The target is a transposase from Cyanobacteriota.

Target sequence: MVTNNREYQSLELQESTSSMNGNLSANDNVLIQENISHTRFYGSYQNCMEIYASLEQVEAYFNNHASWFSRCAEPMKVNPLSEKSYALVVGKFGAFGYDVEPKIGLELSAPQDREYHIRTIPLPDYQSPGYEVDYKSLTRLIDGVDGITRVEWELDLVVELHFPKFIQRLPHALIQSTGSRILNQIVHQISRRLTRKVKKDFYQSLNIPFPLIKKHC

Starting minibinder sequence: SSPLGFDEEDIEAIMEFVYFFLQPVKPDIDKEEFFEKIREIVKNSKSEKELMESLIALIDEILNQ

Predicted starting complex, target first:
């Protein structure tokens, strides 16, 4: 499938200009319409998993994220920026005659007390085409019973999209409600895929059989 | 043309809006088939709530393939 991303990028620039017009104090209806063009979508997710290995083994694995982060993030392309940061190519967006491959910078903090923080960072020499993403997450490693490690994570995501004018004709409630629910479903799907890949990669790295049919917490 | 008063340009906007979100996770979706499903949903929905719920149900079906 071939999409035209150039038209979409042009429309996004027009949307930014429309948003500036939303500051006119004489027309509250204009301000409401302009706010639709700069719509923010919020996502949050919490989950956990159990890894049948000691806390020390799981901690060593998470501390060595450079050895596995890129392969577990597939199909997203990952380019290391530093020892603790990566540029991720989210995927191809094709709409209105444009193909766009947005990039997101992520920084992984130094681990402290078995807590692992990830947050978005600016990418050098990159100007995002009508998207802004604010991501942060926390992963905790918790000593479970009988040599099991519990891994808990939580994330918060804010996505701001600068929609083209033809989208702005739709009711704001439809855009906001539908977009936020879609974002949460996508976040849930991506998180489940990443969790399964990380767990499988961990067991393979230690030559331990992957447990069949286990509940996540 | 639809019970909610959406004309063809509105329907195209809905199709492109929903399609835009799916591309990162389902880049190989059949766009024409997907658009026809959305068009039917818009033409049959009698409220914005019903429209939203039907669109999300379609998206959940696609994501769980």
């Amino acid at each position: 499938m071939v999409t035209n991303n150039r038209e979409y990028q042009s429309l996004e620039l027009q949307e930014s200009t429309s948003s500036m017009n939303g500051n006119l104090s004489a027309n509250d209806n204009v301000l409401i319409q302009e706010n639709i063009s700069h719509t923010r979508f919020y996502g949050s997710y919490q989950n956990c998993m159990e890894i049948y290995a000691s806390l020390e083994q799981v901690e060593a694995y998470f501390n060595n994220h450079a050895s596995w982060f890129s392969r577990c993030a597939e199909p997203m392309k990952v380019n290391p920026l530093s020892e603790k940061s990566y540029a991720l190519v989210v995927g191809k967006f094709g709409a209105f005659g444009y193909d766009v491959e947005p990039k997101i910078g992520l920084e992984l903090s130094a681990p402290q007390d078995r807590e692992y923080h990830i947050r978005t960072i600016p990418l050098p020499d990159y100007q995002s085409p009508g998207y802004e993403v604010d991501y942060k997450s926390l992963t905790r490693l918790i000593d479970g019973v009988d040599g099991i490690t519990r891994v808990e994570w939580e994330l918060d995501l804010v996505v701001e999209l600068h929609f083209p004018k033809f989208i702005q004709r739709l009711p704001h409630a439809l855009i906001q409600s539908t977009g936020s629910r879609i974002l949460n479903q996508i976040v849930h799907q991506i998180s489940r895929r990443l969790t399964r890949k990380v767990k499988k990669d961990f067991y393979q790295s230690l030559n331990i059989p992957f447990p069949l049919i286990k509940k996540h917490c | 043309s639809s019970p909610l008063g959406f004309d063809e340009e509105d329907i195209e906007a809905i199709m492109e809006f929903v399609y835009f979100f799916l591309q990162p996770v389902k880049p190989d979706i059949d766009k024409e088939e997907f658009f026809e499903k959305i068009r039917e949903i818009v033409k049959n929905s009698k409220s914005e709530k019903e429209l939203m719920e039907s669109l999300i149900a379609l998206i959940d079906e696609i994501l769980n393939q």

All structures and binding changes described here are computed predictions, not measurements.

Round 1 makes the substitutions A13M and Y19H in the binder's first helix. In comparison to the template (the best design so far, here the starting one), this binder shows a loss of predicted affinity. The small A13 fits against target F166, I167 and L170, whereas methionine keeps F166 and trades the others for R169, suggesting that it is too long for the space. Binder Y19 only grazes target G94, and histidine finds no steady partner. Neither substitution is kept.

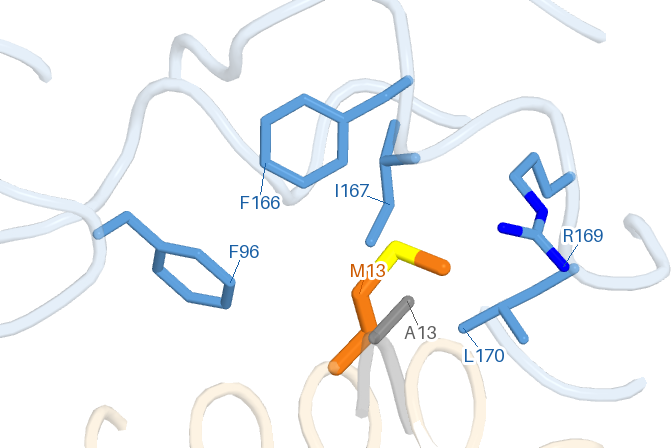
A13M, with the old side chain in gray, the new one in orange, and target residues including F166, I167, R169 and L170 in blue. Throughout, dashed lines are the polar contacts of just the one model drawn; the discussion ignores those that don't recur across predictions.

In round 2, predicted affinity following D7E and F21Q turns out far lower. In the template, loop residue D7 forms a salt bridge with target R169, and F21 in helix 1 lies among target F41, L161, F163, G179 and I182. The variant cannot be placed reliably on the target. A polar amide in that hydrophobic pocket is a likely cause, although D7E may contribute.

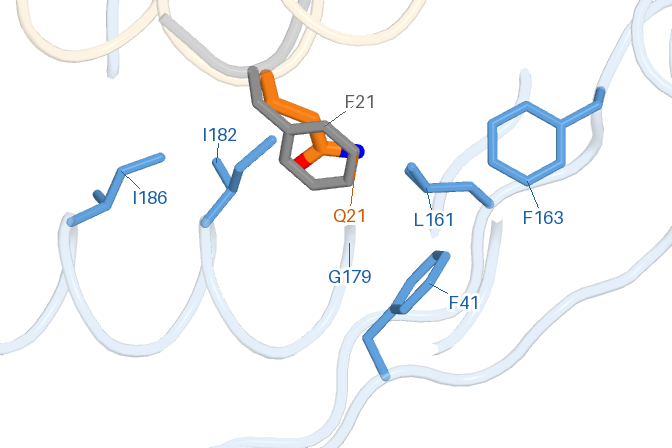
F21Q among target F41, L161, F163, G179 and I182.

Once F20N and L51R are made in round 3, the modelled interaction is severely undermined. Binder F20 in helix 1 rests on target F93 and L161, and binder L51 in helix 3 on target L174. Both substitutions put polar groups at nonpolar contacts, but without a dependable structure for the variant their effects cannot be separated. The template stands.

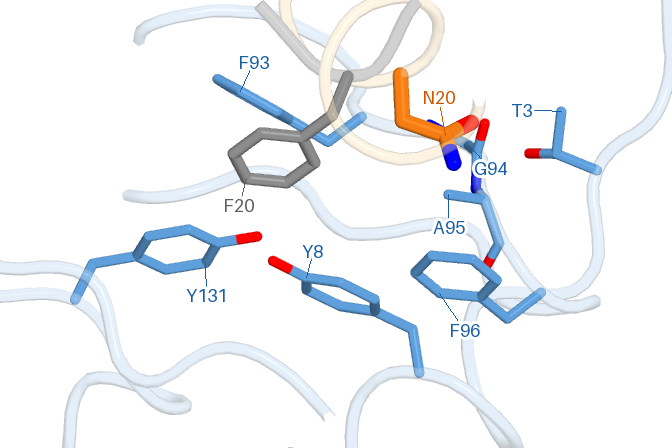
F20N near target F93, G94 and Y131, with the variant laid onto the template's pose.

Round 4 turns to helix 3, and in the presence of K49E and M52K, predicted binding appears essentially unaffected. Binder position 49 has no lasting contact either way. M52 lies against target S177 and T178, while lysine hydrogen-bonds to S177 and leans on L174, perhaps an even exchange. The substitutions are not carried forward.

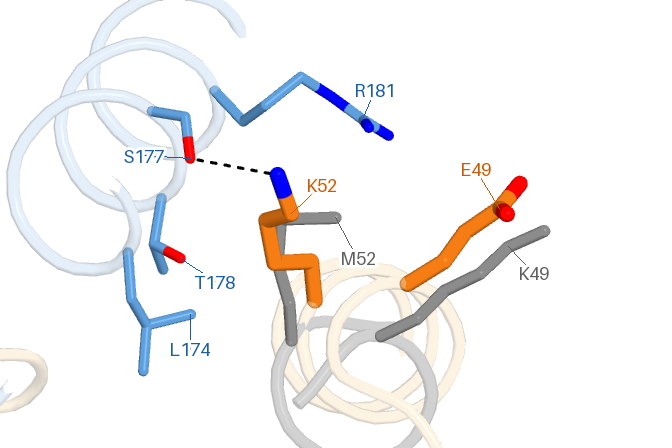
M52K and K49E, with target L174, S177, T178 and R181.

Round 5 combines F6I, D7H, E48F and E53D. Seemingly, this variant's computed affinity is far below the template's. Binder F6 and E48 originally meet target P171, and binder E53 just reaches target R181. Histidine gives up the negative charge with which D7 pairs with target R169, a plausible cost, but no clear binding mode emerges to confirm it.

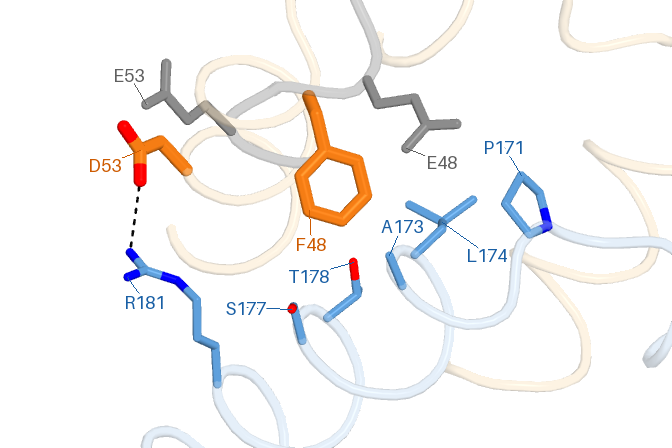
E48F and E53D, with target P171, L174 and R181.

In round 6, the binder carrying F20S and I56V shows a gain in predicted affinity over the template. Serine still touches target F93 but leaves L161, and valine keeps the contact with target R181. Elsewhere, binder Q23 gains target K92 and binder L63 gains target I186. Smaller side chains may let the helices settle better, though neither substitution can be credited alone. This variant becomes the template.

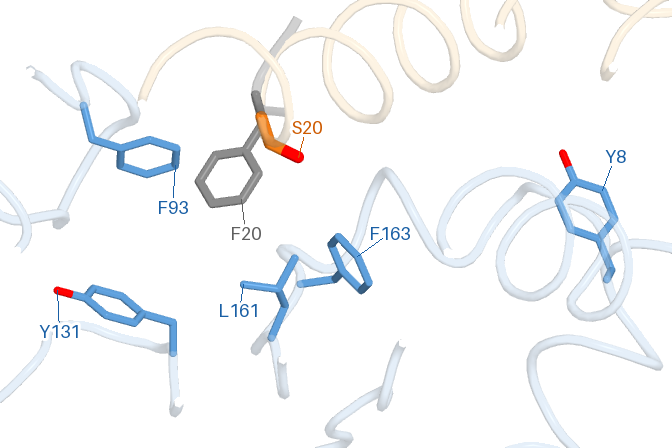
F20S beside target F93, Y131, L161 and F163.

Predicted affinity following D7M, M52Y, V56R and I59T, in round 7, turns out much lower. The template uses D7 to pair with target R169, and M52, V56 and I59 to cover target S177, T178, R181 and I182. The variant's placement is uncertain, but removing the salt bridge and setting an arginine beside target R181 could both be unfavorable.

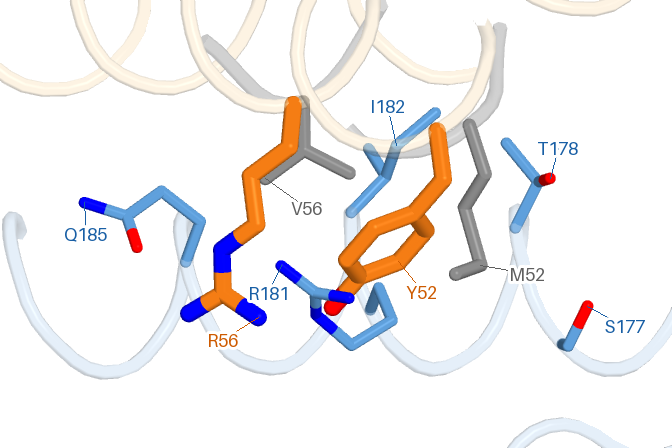
M52Y and V56R near target S177, T178 and R181, with the variant laid onto the template's pose.

Round 8 introduces Q23N, V25M, L51R and N64M, and once they are made, the computed interaction is greatly weakened. In the template, Q23 hydrogen-bonds to the backbone of target G94, V25 meets target I186 and I190, and N64 skims target Q189. No trustworthy complex results, just as in the earlier round containing L51R. This hints that a charge is poorly suited to the contact with target L174.

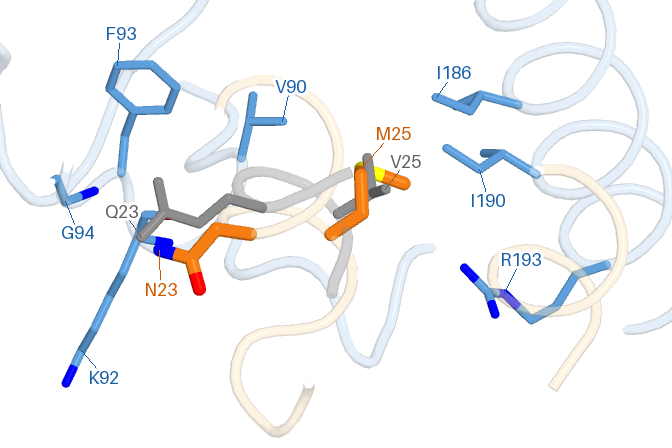
V25M and Q23N near target F93, G94, I186 and I190, with the variant superimposed on the template's pose.

In the presence of F6S and A13E, in round 9, predicted binding appears sharply diminished. Binder F6 only brushes target P171 and L174, whereas A13 is tucked against target F166, I167 and L170. Burying a carboxylate there would be costly, although the variant has no well-defined position in which to check this.

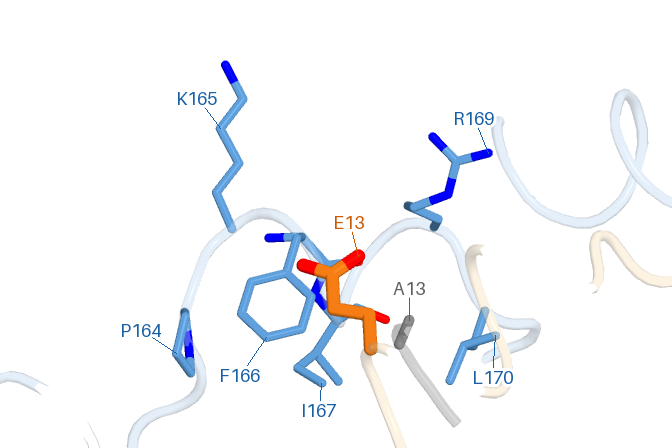
A13E near target F166, I167 and L170, with the variant laid onto the template's pose.

Round 10 pairs D10W with E48W, and the variant's expected affinity seems far lower than the template's. Binder D10 forms a salt bridge with target R169, and binder E48 sits at the edge of target P171 and L174. Tryptophans remove both charges and add considerable bulk, and either effect might explain why no convincing complex is found.

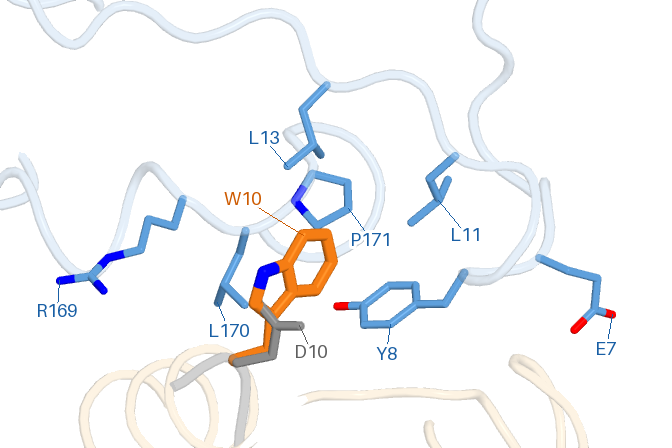
D10W, with target R169, L170 and P171.

Compared with the template, the round 11 binder carrying L4V, F6V, E9R and M52R shows a large loss of predicted affinity. Binder L4 and F6 have little or no contact to lose. E9, however, pairs with target R169, and M52 lies against target R181, so each new arginine would face a like charge. Repulsion is a reasonable inference, though the variant's geometry is unresolved.

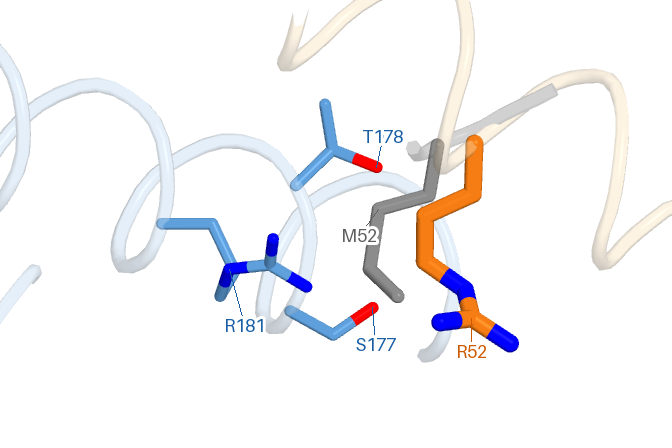
M52R near target S177, T178 and R181, with the variant superimposed on the template's pose.

In round 12, modelled affinity following P24I and E48L turns out far lower. Isoleucine keeps proline's contacts with target V90 and F93, adding I190 and a backbone hydrogen bond to R193. Leucine settles on target L170 and P171, where glutamate made only glancing contact. Yet the whole binder shifts, and its A13, E16 and V18 lose target I167, F166 and I182, respectively. The local gains may come at the expense of the fit along helix 1.

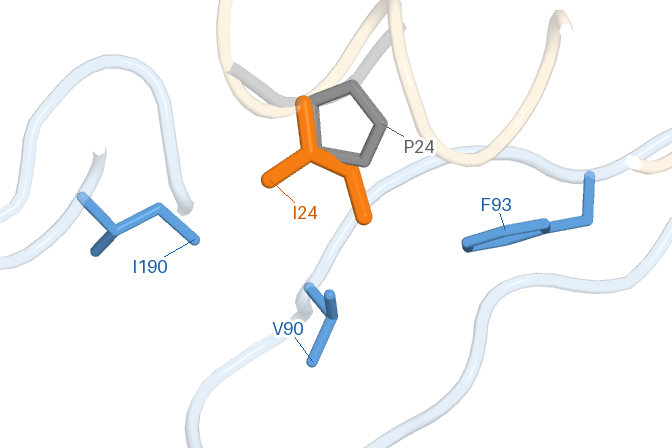
P24I with target V90, F93 and I190, the old binder being laid onto the new pose.

Once F17L and L55I are made in round 13, the predicted interaction is badly undermined. Binder F17 reaches target F41, F163, I167, I175, T178 and G179, of which leucine retains only I167, I175 and T178. Binder position 55 exchanges a faint contact with target T178 for packing against I182. Leucine may underfill the pocket in this template, or the β-branched isoleucine may disturb helix 3. The round 6 design remains the template.

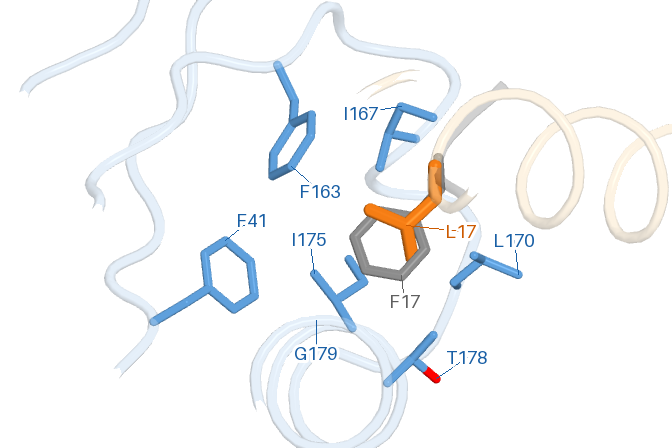
F17L among target F41, F163, I167, I175 and T178.

Round 14 brings S20R and I59A, and in their presence predicted binding appears greatly enhanced. Where serine simply touched target F93, arginine extends along target F163 and hydrogen-bonds to the backbone of G130 and H162. A long side chain tipped with hydrogen-bond donors is well suited to reaching backbone carbonyls. Alanine preserves the contact with target I182, and binder V56 gains target T178, perhaps because helix 3 can approach more closely. Both substitutions enter the template.

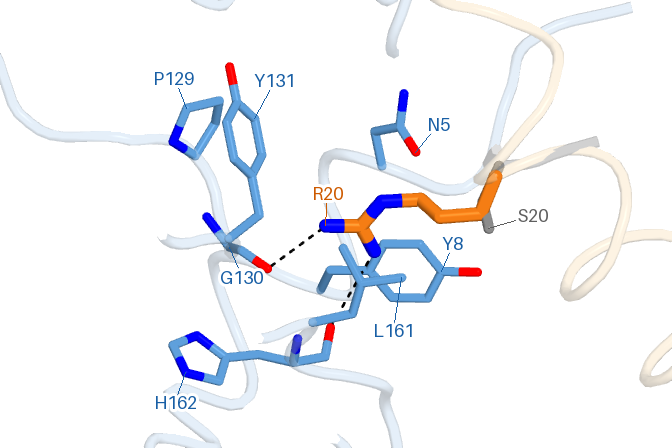
S20R, with target G130, Y131, L161 and H162.

Round 15 combines D10Q, E12R, F17L and Q23A. Seemingly, this variant's predicted affinity is higher than the template's. Glutamine replaces the salt bridge to target R169 with packing and a hydrogen bond to its backbone. R12 reaches target F166, where E12 had no stable partner, and A23 still meets target F93. L17 loses target F41 but holds F163, I175 and T178. Leucine is therefore acceptable here, which suggests that the round 13 loss depended on L55I or on the surrounding sequence. All four substitutions are carried forward.

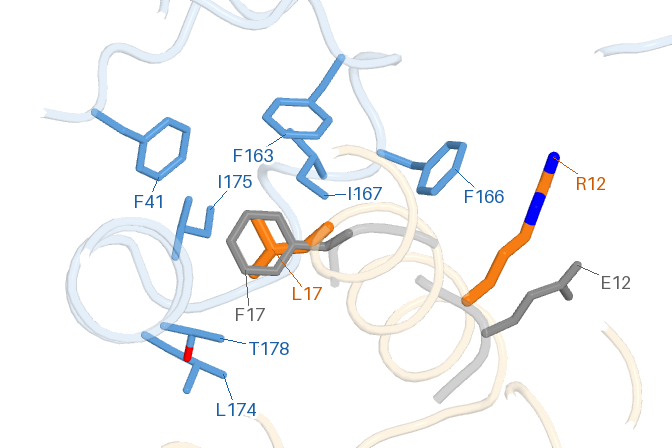
F17L and E12R, with target F41, F163, F166, I175 and T178.

Against this new template, the round 16 binder carrying E9D, A13L, E16D and F21W shows a steep loss of computed affinity. D9 keeps the salt bridge to target R169 but leaves F166, and D16 abandons target F163, P164 and I167 for F96. L13 retains alanine's partners, and W21 adds target V159 to those of phenylalanine. Meanwhile, binder L17 loses target T178 and binder R20 loses its bond to target G130. The larger residues may wedge helix 1 outward while the shorter acids fall short.

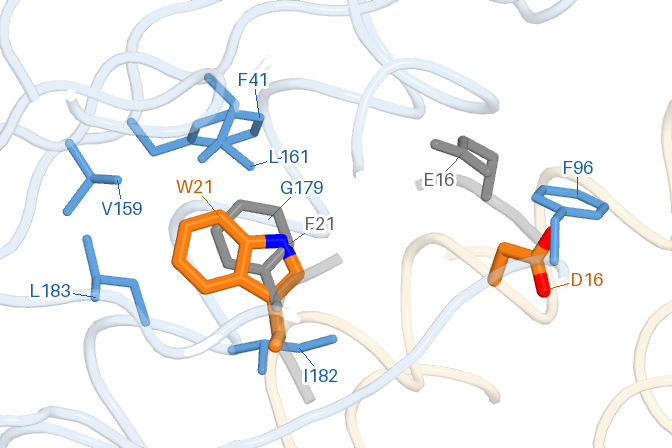
F21W and E16D, with target F41, F96, V159, L161 and I182.

In round 17, predicted affinity following E48L, M52S, E53D and A59S turns out about the same. L48 keeps target P171 but not L174, and D53 preserves the salt bridge to target R181. S52 replaces methionine's packing with hydrogen bonds to target T178 and R181, while S59 stays on target I182 and bonds to Q185. Polar contacts apparently offset lost packing along helix 3. The template is unchanged.

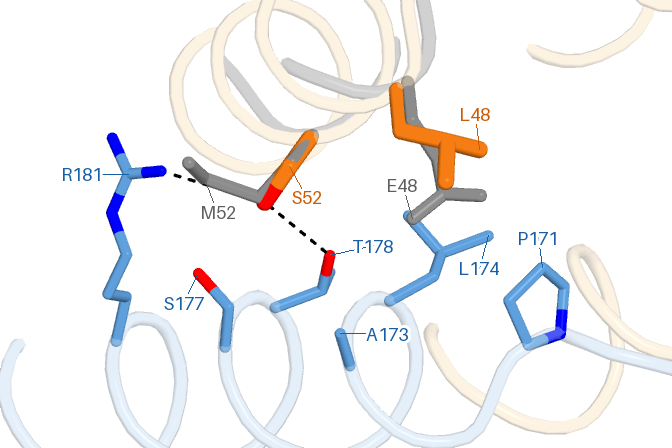
M52S and E48L, with target P171, L174, T178 and R181.

Once R20A and M52S are made in round 18, the modelled interaction is weakened. Alanine touches target F96 but forfeits arginine's hydrogen bonds to target G130, Y131 and H162 and its packing against Y131 and F163. Serine again bonds to target T178 in place of methionine's packing. Because M52S was tolerated in round 17, albeit in different company, R20A is the likelier cause. Neither is kept.

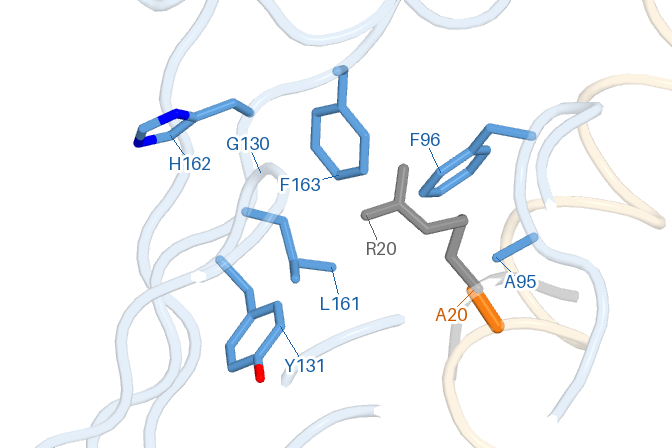
R20A, with target F96, G130, Y131, H162 and F163.

The best design overall comes from round 15. It carries D10Q, E12R, F17L, F20R, Q23A, I56V and I59A, and is predicted to bind far better than the starting design, with a confidently modelled interface.

Final sequence: SSPLGFDEEQIRAIMELVYRFLAPVKPDIDKEEFFEKIREIVKNSKSEKELMESLVALADEILNQ

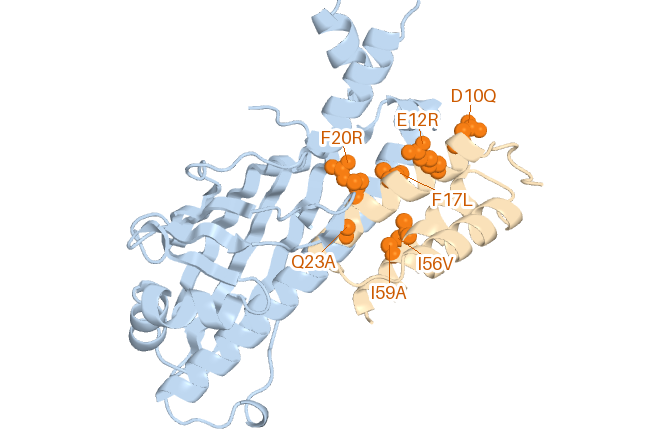
The final complex, with the target in pale blue, the binder in pale orange, and side chains that differ from the start as orange spheres.

For this target, the predictions favor a binder whose first helix presents a carefully sized hydrophobic face: alanine at 13 against target F166, I167 and L170, leucine or phenylalanine at 17 against target F163, I175 and T178, and phenylalanine at 21 among target F41, L161 and I182. Beside this face, they favor arginine at binder position 20, reaching the target backbone at G130 and H162. Target R169 is best met by acidic residues at binder positions 7 and 9, with glutamine acceptable at 10. On helix 3, the favored designs keep L51 against target L174 and small residues at 56 and 59, while position 52 can offer either packing or hydrogen bonds.

Since every round changes several residues, the features to avoid are inferred from combinations. The predictions disfavor variants with bulk or charge at binder position 13, a polar or oversized residue at 21, isoleucine in place of P24, aromatic rings at 48, or arginine at 51. They likewise disfavor variants that remove the acids facing target R169 or place arginine opposite target R181.